The target is a TY-Chap central domain-containing protein from Cyanobacteriota. Its site spans several strands and the adjoining loops, where aromatic side chains lie among charged ones, many of them acidic. The binder is a nanobody of 114 residues.

Target sequence: MNPPPLPNLHDRVAEILRRSGVPYLEQDGAFFVDRGTTRVTVLLCTWNQYSVVRIYAPVASHFVRVDETLTRFLACENNRVLFGKFSLDMEARCIWFEHALLGDFLDADELLVALESVAAIADEYDEPIAAMSGGERFSD

Starting nanobody sequence: QVQLVESGGGLVQVGGSLRLSCVVSGSSAFVDLIGWYRQAPGKRREMVADIDFYGKTYYAGSVKGRFTISRDNAKKTSYLQMNNVKPEDTGVYYCRLIQSDSYWGQGTQVTVSS

In silico complex, binder last:
């Protein structure tokens, strides 16, 4: 049985965002942060005994083509980026950029650096990845 | 924990209609994409339709124009309206909450008979 997130993790994330000046929306226990054309989700969940903060942005949806150009690009960019990863979900036909943090020991810089990386990378690459994959940007 | 429960499956005549429901419960999981998938015996599970939080929809070519996906964010429920059903639509229908993790329901059987 996975333990629930720590009771104060939601308040901790909200406090970090509030103190940083980052505008955000709350809905259904998740946080949304808009950066340019990118909508980043901060989702709180559990994994085994740990509270986890999941930070993710959709990059492309409904892709119809997964070829060497696309897969090489994603793999090379995953080698380059320090915080986060592109993920390819073949069943849902979605490409995400995402990062996960332990919530039990979360500090402000961990959250804000990960949030900036996810926002910046997803915003920079959503158009070219949608084009390479024959998919759509989520904001379309 | 997050749970998804499909309902509304059953026997339907060719050309008929059926409405499936998927209720999501648990912590704040109903914030992104929700999708409907189906699996016929001996075949791989395939996407049928999905809908994002804002209502933007996408359909597999084989069901476009016949099926309609919708969601009620207040009830954390997705609906799949199946019209003009064909024998090829027979299978187990699953809903999925599409995040970076995978949350699936147990499935509901749809059988299209002539």
């Amino acid at each position: 049985m996975n333990p629930p997130p720590l009771p104060n993790l939601h308040d901790r994330v909200a406090e970090i965002l509030r103190r940083s000046g980052v505008p955000y929306l709350e809905q259904d226990g998740a946080f949304f942060v808009d950066r340019g054309t990118t909508r980043v989700t901060v989702l709180l969940c559990t994994w085994n005994q740990y509270s986890v903060v999941r930070i993710y942005a959709p990059v492309a949806s409904h892709f119809v083509r997964v070829d060497e150009t696309l897969t090489r690009f994603l793999a090379c960019e995953n080698n380059r980026v320090l915080f986060g990863k592109f993920s390819l979900d073949m069943e849902a036909r979605c490409i995400w950029f995402e990062h996960a943090l332990l919530g039990d020991f979360l500090d402000a810089d961990e959250l804000l650096v990960a949030l900036e990386s996810v926002a910046a990378i997803a915003d920079e690459y959503d158009e070219p990845i949608a084009a390479m994959s024959g998919g759509e940007r989520f904001s379309d | 924990q997050v749970q998804l429960v499909e309902s509304g499956g059953g026997l339907v005549q060719v050309g008929g209609s059926l409405r499936l429901s998927c209720v999501v419960s648990g912590s704040s999981a109903f914030v992104d994409l929700i999708g409907w998938y189906r699996q016929a015996p001996g075949k791989r599970r395939e996407m049928v339709a999905d809908i994002d939080f804002y209502g933007k929809t996408y359909y597999a070519g084989s069901v476009k124009g016949r099926f309609t996906i919708s969601r009620d964010n207040a009830k954390k429920t997705s609906y799949l309206q199946m019209n003009n059903v064909k024998p090829e639509d027979t299978g187990v229908y699953y809903c999925r909450l599409i995040q970076s993790d995978s949350y699936w329901g147990q499935g509901t059987q749809v059988t299209v008979s002539s």

Numbering runs sequentially along each chain, not by an antibody scheme, and residues belong to the binder unless marked as the target's. Initially, the nanobody's CDR1 loop meets target F32, Y56 and F138, CDR2 reaches target H62 and E136, and CDR3 faces target R54, D89 and E98. All structures and effects on binding here are computed rather than measured, so they may be mistaken.

## Design 1

What does S28R+R96Y do to the starting nanobody?

Result: It is predicted to bind far worse, so the start remains the running best. Tyrosine cannot keep the salt bridge from R96 to target D89, while S28 only grazed the target. The variant has no reliable pose, leaving the cause uncertain.

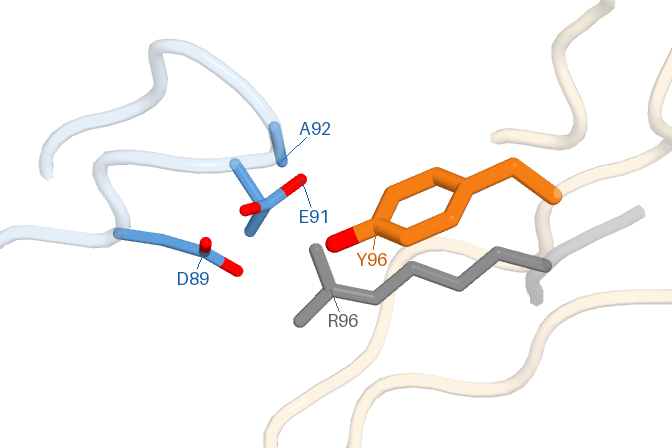
R96Y beside target D89, E91 and A92, with the old side chain gray, the new one orange and target residues blue. Throughout, dashed lines are the polar contacts of just the one model drawn; the text follows the consensus of the predictions, so the two can differ.

## Design 2

How does D52N+S100R compare with the start?

Result: It outperforms the start in silico and becomes the running best. In CDR2, neutral N52 hydrogen-bonds to the backbone of target F138, a residue the aspartate hardly reached. In CDR3, S100 hydrogen-bonded to target R54 and E98; the longer arginine lies against target Y56 and W96 and forms a salt bridge with target E98. Together these gains apparently outweigh the nearby positive charge of target R54 and the loss of salt bridges to target D89 (from R96) and E91 (from R45).

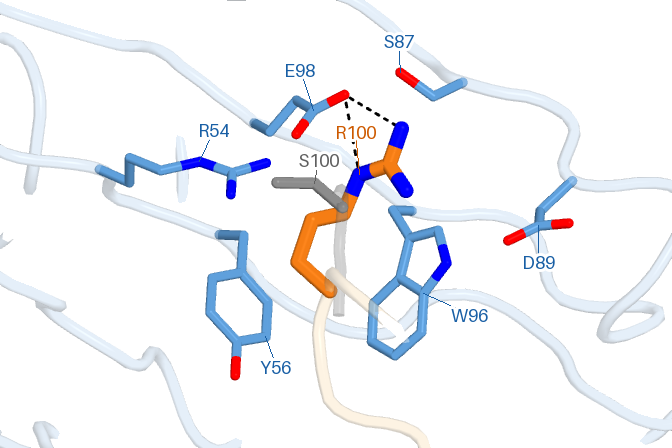
S100R among target R54, Y56, W96 and E98.

## Design 3

With that pair carried forward, what comes of N52F+Q99M?

Result: Predicted binding is much worse. Phenylalanine removes the amide that bonded to the backbone of target F138, whereas Q99 made only faint contact. With no trustworthy pose, neither replacement can be singled out.

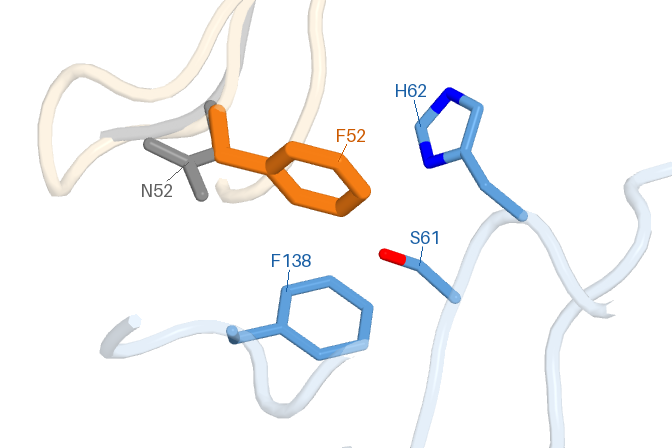
N52F laid onto the earlier pose, near target S61, H62 and F138.

## Design 4

Does F53L+R96K help or hurt?

Result: It underperforms the running best in silico. K96 keeps a salt bridge to target E91 but lacks arginine's close fit against target E91 and A92, and L53 loses a faint contact with target R39. Preserving charge alone may not be enough.

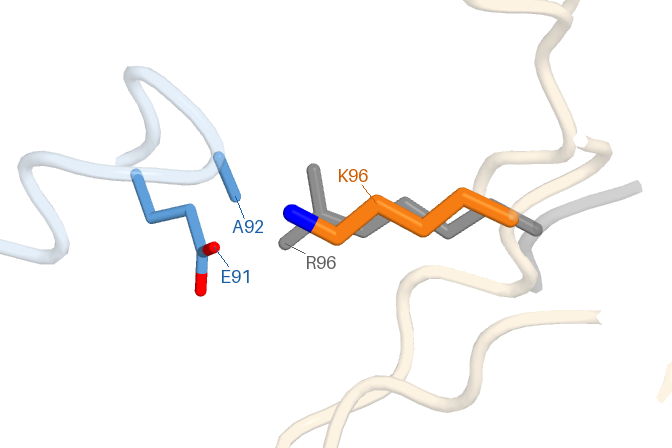
R96K next to target E91 and A92.

## Design 5

What would you expect from L33I+Y58H?

Result: The pair is predicted to bind better and joins the running best. Y58 rested against target H62; histidine, whose ring can donate and accept hydrogen bonds, keeps that contact and bonds to target H62 and E136. I33 holds target F138 but leaves target H62, and Y54 gains a bond to the backbone of target T37. The added polar links plausibly help, though neither replacement is tested alone.

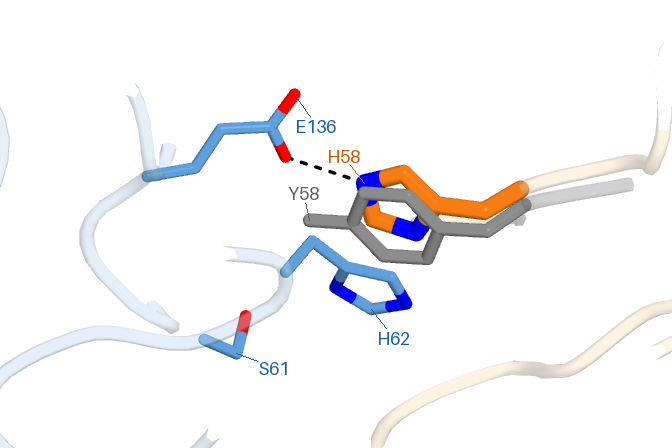
Y58H with target S61, H62 and E136.

## Design 6

Where does A29P+F53L land?

Result: Predicted binding is about unchanged, and the running best stays. Proline settles against target A30, F32 and L43, where alanine only skimmed target D28. Leucine, like phenylalanine, meets target R39, but H58 loses its bond to target H62. Gains and losses may cancel.

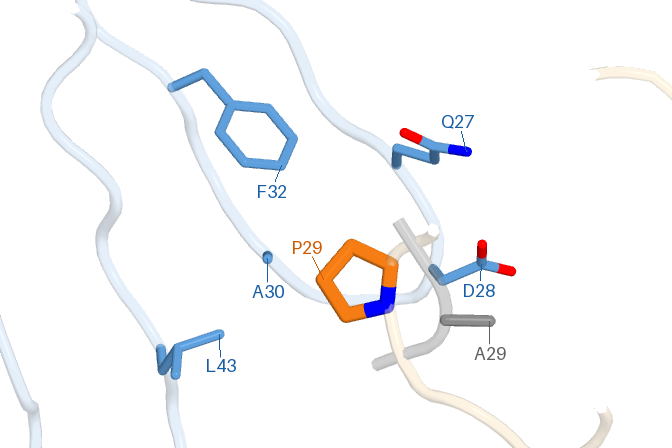
A29P near target D28, A30, F32 and L43.

## Design 7

How does F30P+R96A fare?

Result: This design is predicted to bind worse. P30 retains target F32 but no longer reaches target Q27, and the short A96 gives up target A92. Hydrogen bonds from D32 and Y54 also disappear. Smaller side chains seem to leave both patches less well covered.

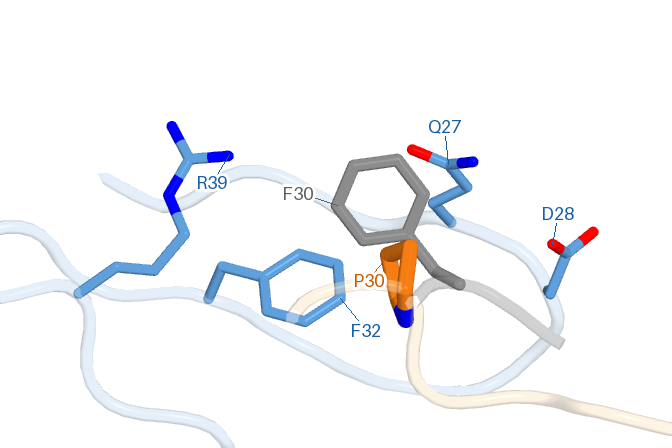
F30P beside target Q27, D28, F32 and R39.

## Design 8

What is the effect of I33K+Y54V?

Result: It underperforms by a wide margin in silico. I33 and Y54 both leaned on target F138, with Y54 also contacting target S139 and T37. Neither new residue keeps those contacts, and N52 loses its backbone bond. This suggests that target F138 needs nonpolar cover, which a charged lysine and a short valine supply poorly.

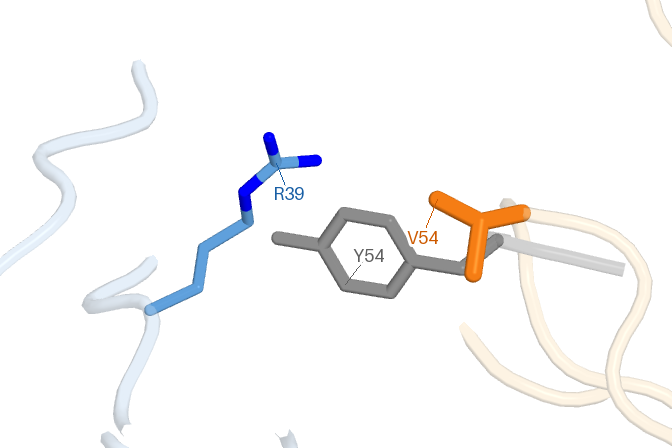
Y54V near target R39, with the old binder laid onto the new pose.

## Design 9

Does G26T+D32E change the prediction?

Result: Yes, it is predicted to bind worse. The longer E32 trades a hydrogen bond to target Y56 for contact with target P58, W96 and F138, perhaps too nonpolar a setting for a carboxylate. Position 26 loses its marginal contact with target D28.

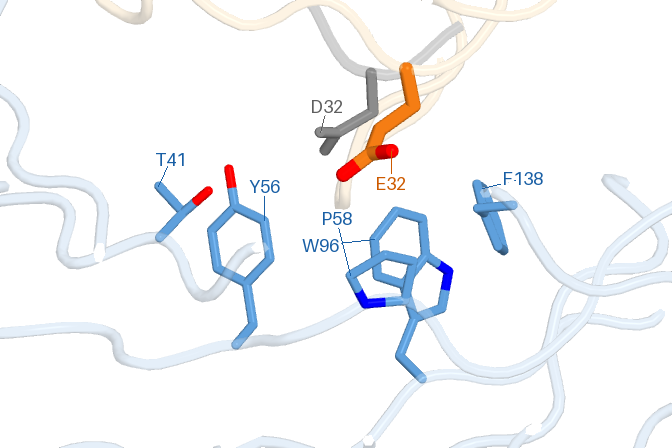
D32E among target Y56, P58, W96 and F138.

## Design 10

What happens with the single replacement F30N?

Result: It outperforms the running best in silico and takes its place. Phenylalanine lay against target Q27 and F32. Asparagine still meets target F32 and adds hydrogen bonds to target Q27 and R39. The gain belongs to this replacement, probably because an amide satisfies polar neighbours that a phenyl ring can only cover. It comes despite lost bonds from D32 to target Y56 and from Y54 to target T37.

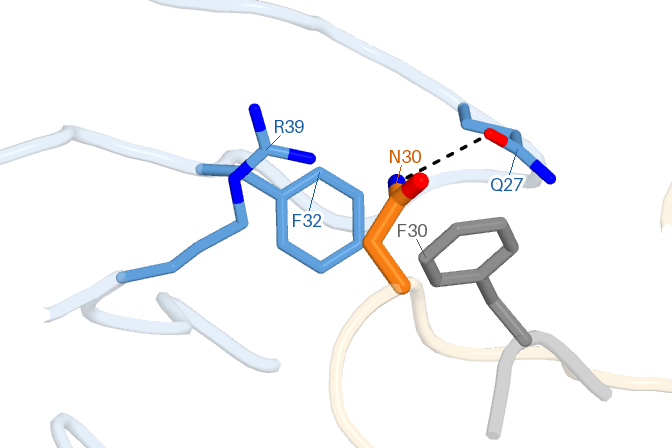
F30N with target Q27, F32 and R39, the old binder laid onto the new pose.

## Design 11

How does N30V+R96P compare?

Result: The prediction is for far worse binding. Valine stays against target F32 but cannot hydrogen-bond to target Q27 and R39. Proline removes the salt bridge to target E91 and may also distort the base of CDR3. New bonds from S28 and D32 do not make up the difference.

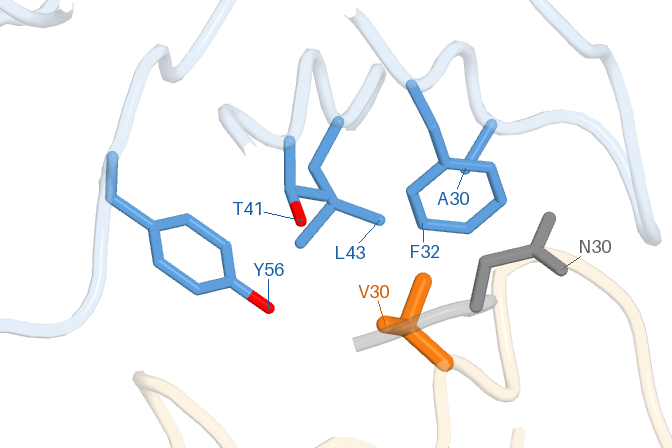
N30V near target F32 and T41, with the old binder laid onto the new pose.

## Design 12

What does S28K+V31Y do in CDR1?

Result: In silico, it underperforms. V31 nestled among target R39, P58 and F138, while tyrosine keeps only target R39, possibly because its ring is too large for that space. Position 28 stays peripheral with either side chain.

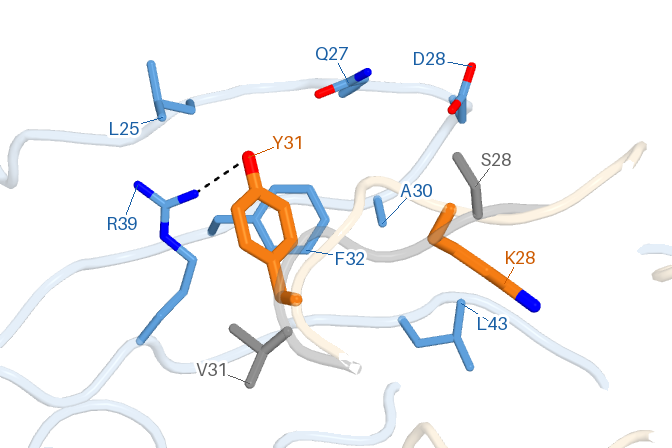
S28K+V31Y with target Q27, D28, F32 and R39.

## Design 13

What follows from K56N alone?

Result: The two designs are about level in silico, and K56 is retained. Lysine lay alongside target E136 and D140; asparagine instead hydrogen-bonds to the backbone of target F138 and D140. The two ways of holding this loop appear comparable.

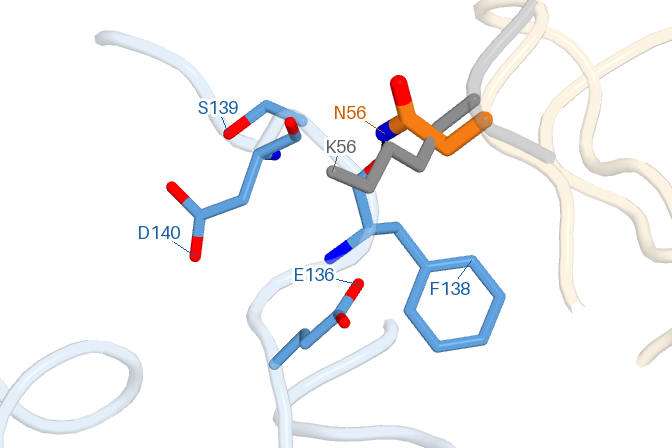
K56N beside target E136, F138, S139 and D140.

## Design 14

How does the nanobody respond to D50T?

Result: It is predicted to bind worse. Threonine still hydrogen-bonds to target H62 but fits less closely, and H58 loses its own bond to that histidine. Aspartate therefore seems to support a small network that a hydroxyl only partly maintains.

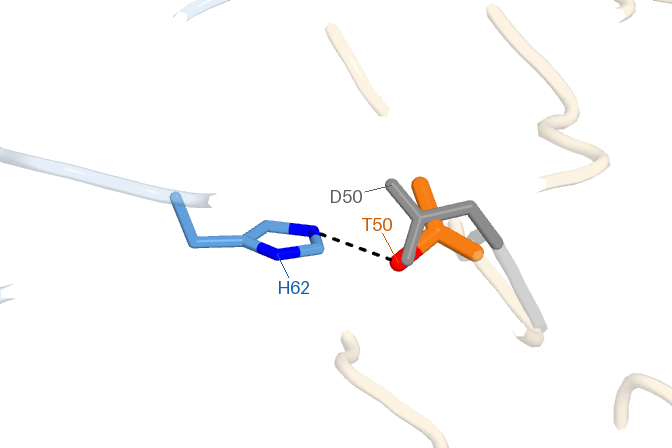
D50T facing target H62.

## Design 15

What would you predict for D50Y+D101Y?

Result: It underperforms heavily in silico. D50 bonded to target H62, and D101 formed a salt bridge with target R54. Bulky neutral rings could disrupt both, but the variant cannot be placed reliably enough to tell.

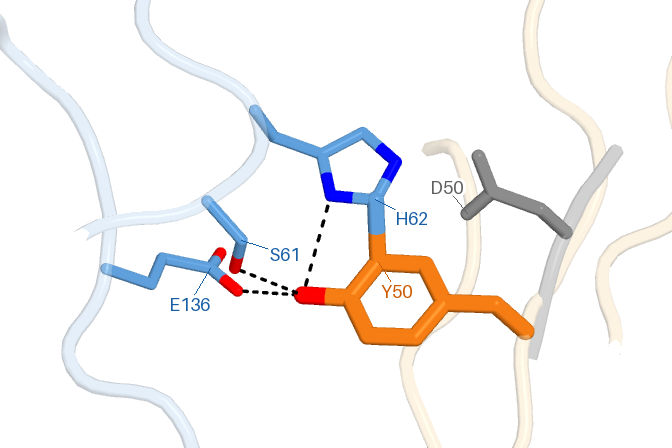
D50Y near target S61, H62 and E136.

## Design 16

Where does N52Y+R100Y stand against the running best?

Result: It is predicted to bind far worse, and in a different pose. Y52 leaves the backbone of target F138 for target S61, H62, C94 and W96. Y100 makes no lasting contact where arginine engaged target Y56, W96 and E98. The new contacts apparently cannot replace those anchors.

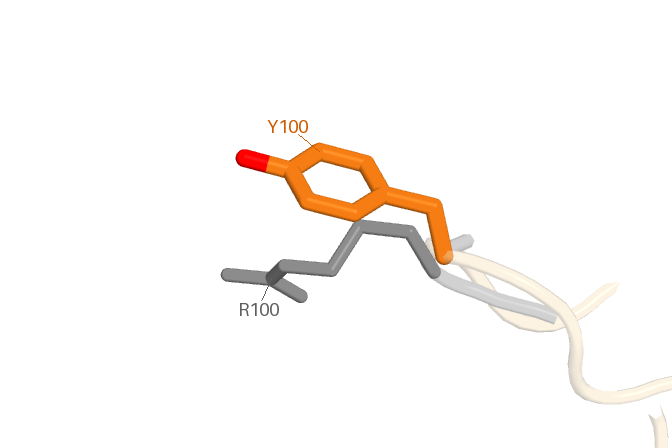
R100Y, with the old binder laid onto the new pose and no target residue close enough to draw.

## Design 17

What about I33R+R100S, which restores the starting serine?

Result: Much worse binding is predicted. S100 hydrogen-bonds to target R54 and E98 but cannot form a salt bridge, and R33 abandons target F138 to bond with target S61. The pose shifts, and N52 loses its backbone bond. As in design 8, a positive charge at position 33 may be unwelcome, though it is never tested alone.

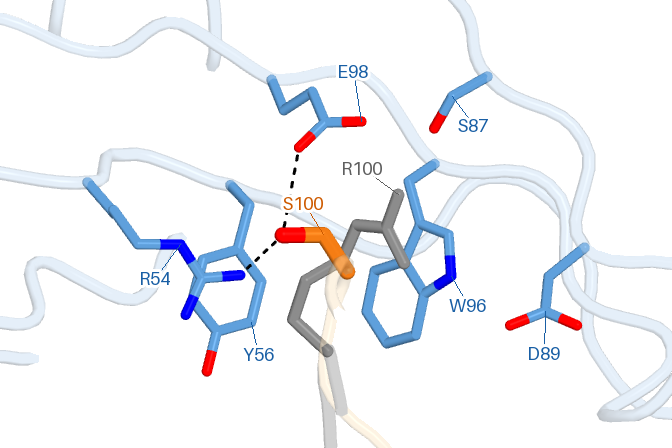
R100S among target R54, Y56, W96 and E98.

## Design 18

How does I33V+D101A turn out?

Result: It falls far behind the running best in predicted binding. Valine shortens the side chain that met target F138, and alanine removes the charge paired with target R54. No dependable pose emerges to show which matters more.

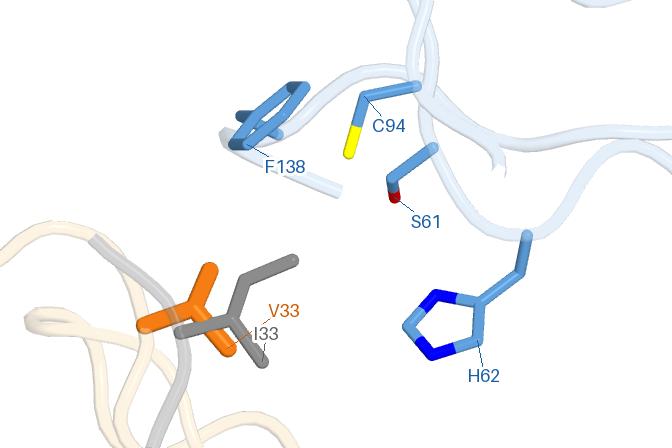
I33V near target S61, H62, C94 and F138.

## What this target wants

The overall best is design 10, which carries F30N+L33I+D52N+Y58H+S100R. It is predicted to bind far better than the start, with a confidently modelled interface.

Final sequence: QVQLVESGGGLVQVGGSLRLSCVVSGSSANVDIIGWYRQAPGKRREMVADINFYGKTHYAGSVKGRFTISRDNAKKTSYLQMNNVKPEDTGVYYCRLIQRDSYWGQGTQVTVSS

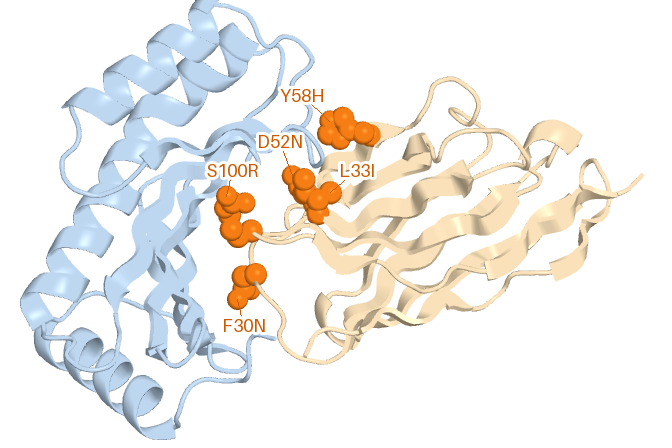
The final complex, with the target pale blue, the binder pale orange and side chains that differ from the start as orange spheres.

The predictions favor compact polar side chains opposite the target's polar groups: an amide at position 30 for target Q27 and R39, aspartate at 50 and histidine at 58 around target H62, and an amide at 52 for the backbone of target F138. Single replacements support N30 and D50 directly, and show that position 56 accepts lysine or asparagine. The other preferences are inferred from paired changes and modelled contacts.

Around target F138, the predictions favor nonpolar cover from V31, I33 and Y54. Elsewhere they favor complementary charges: R96 with target E91, D101 with target R54, framework K76 with target D28, and R100 with target E98, its long side chain also lying across target Y56 and W96.

They disfavor designs that put aromatic bulk at 31, 50 or 52, place a positive charge at 33, lengthen the acid at 32, or remove the charges at 96, 100 and 101.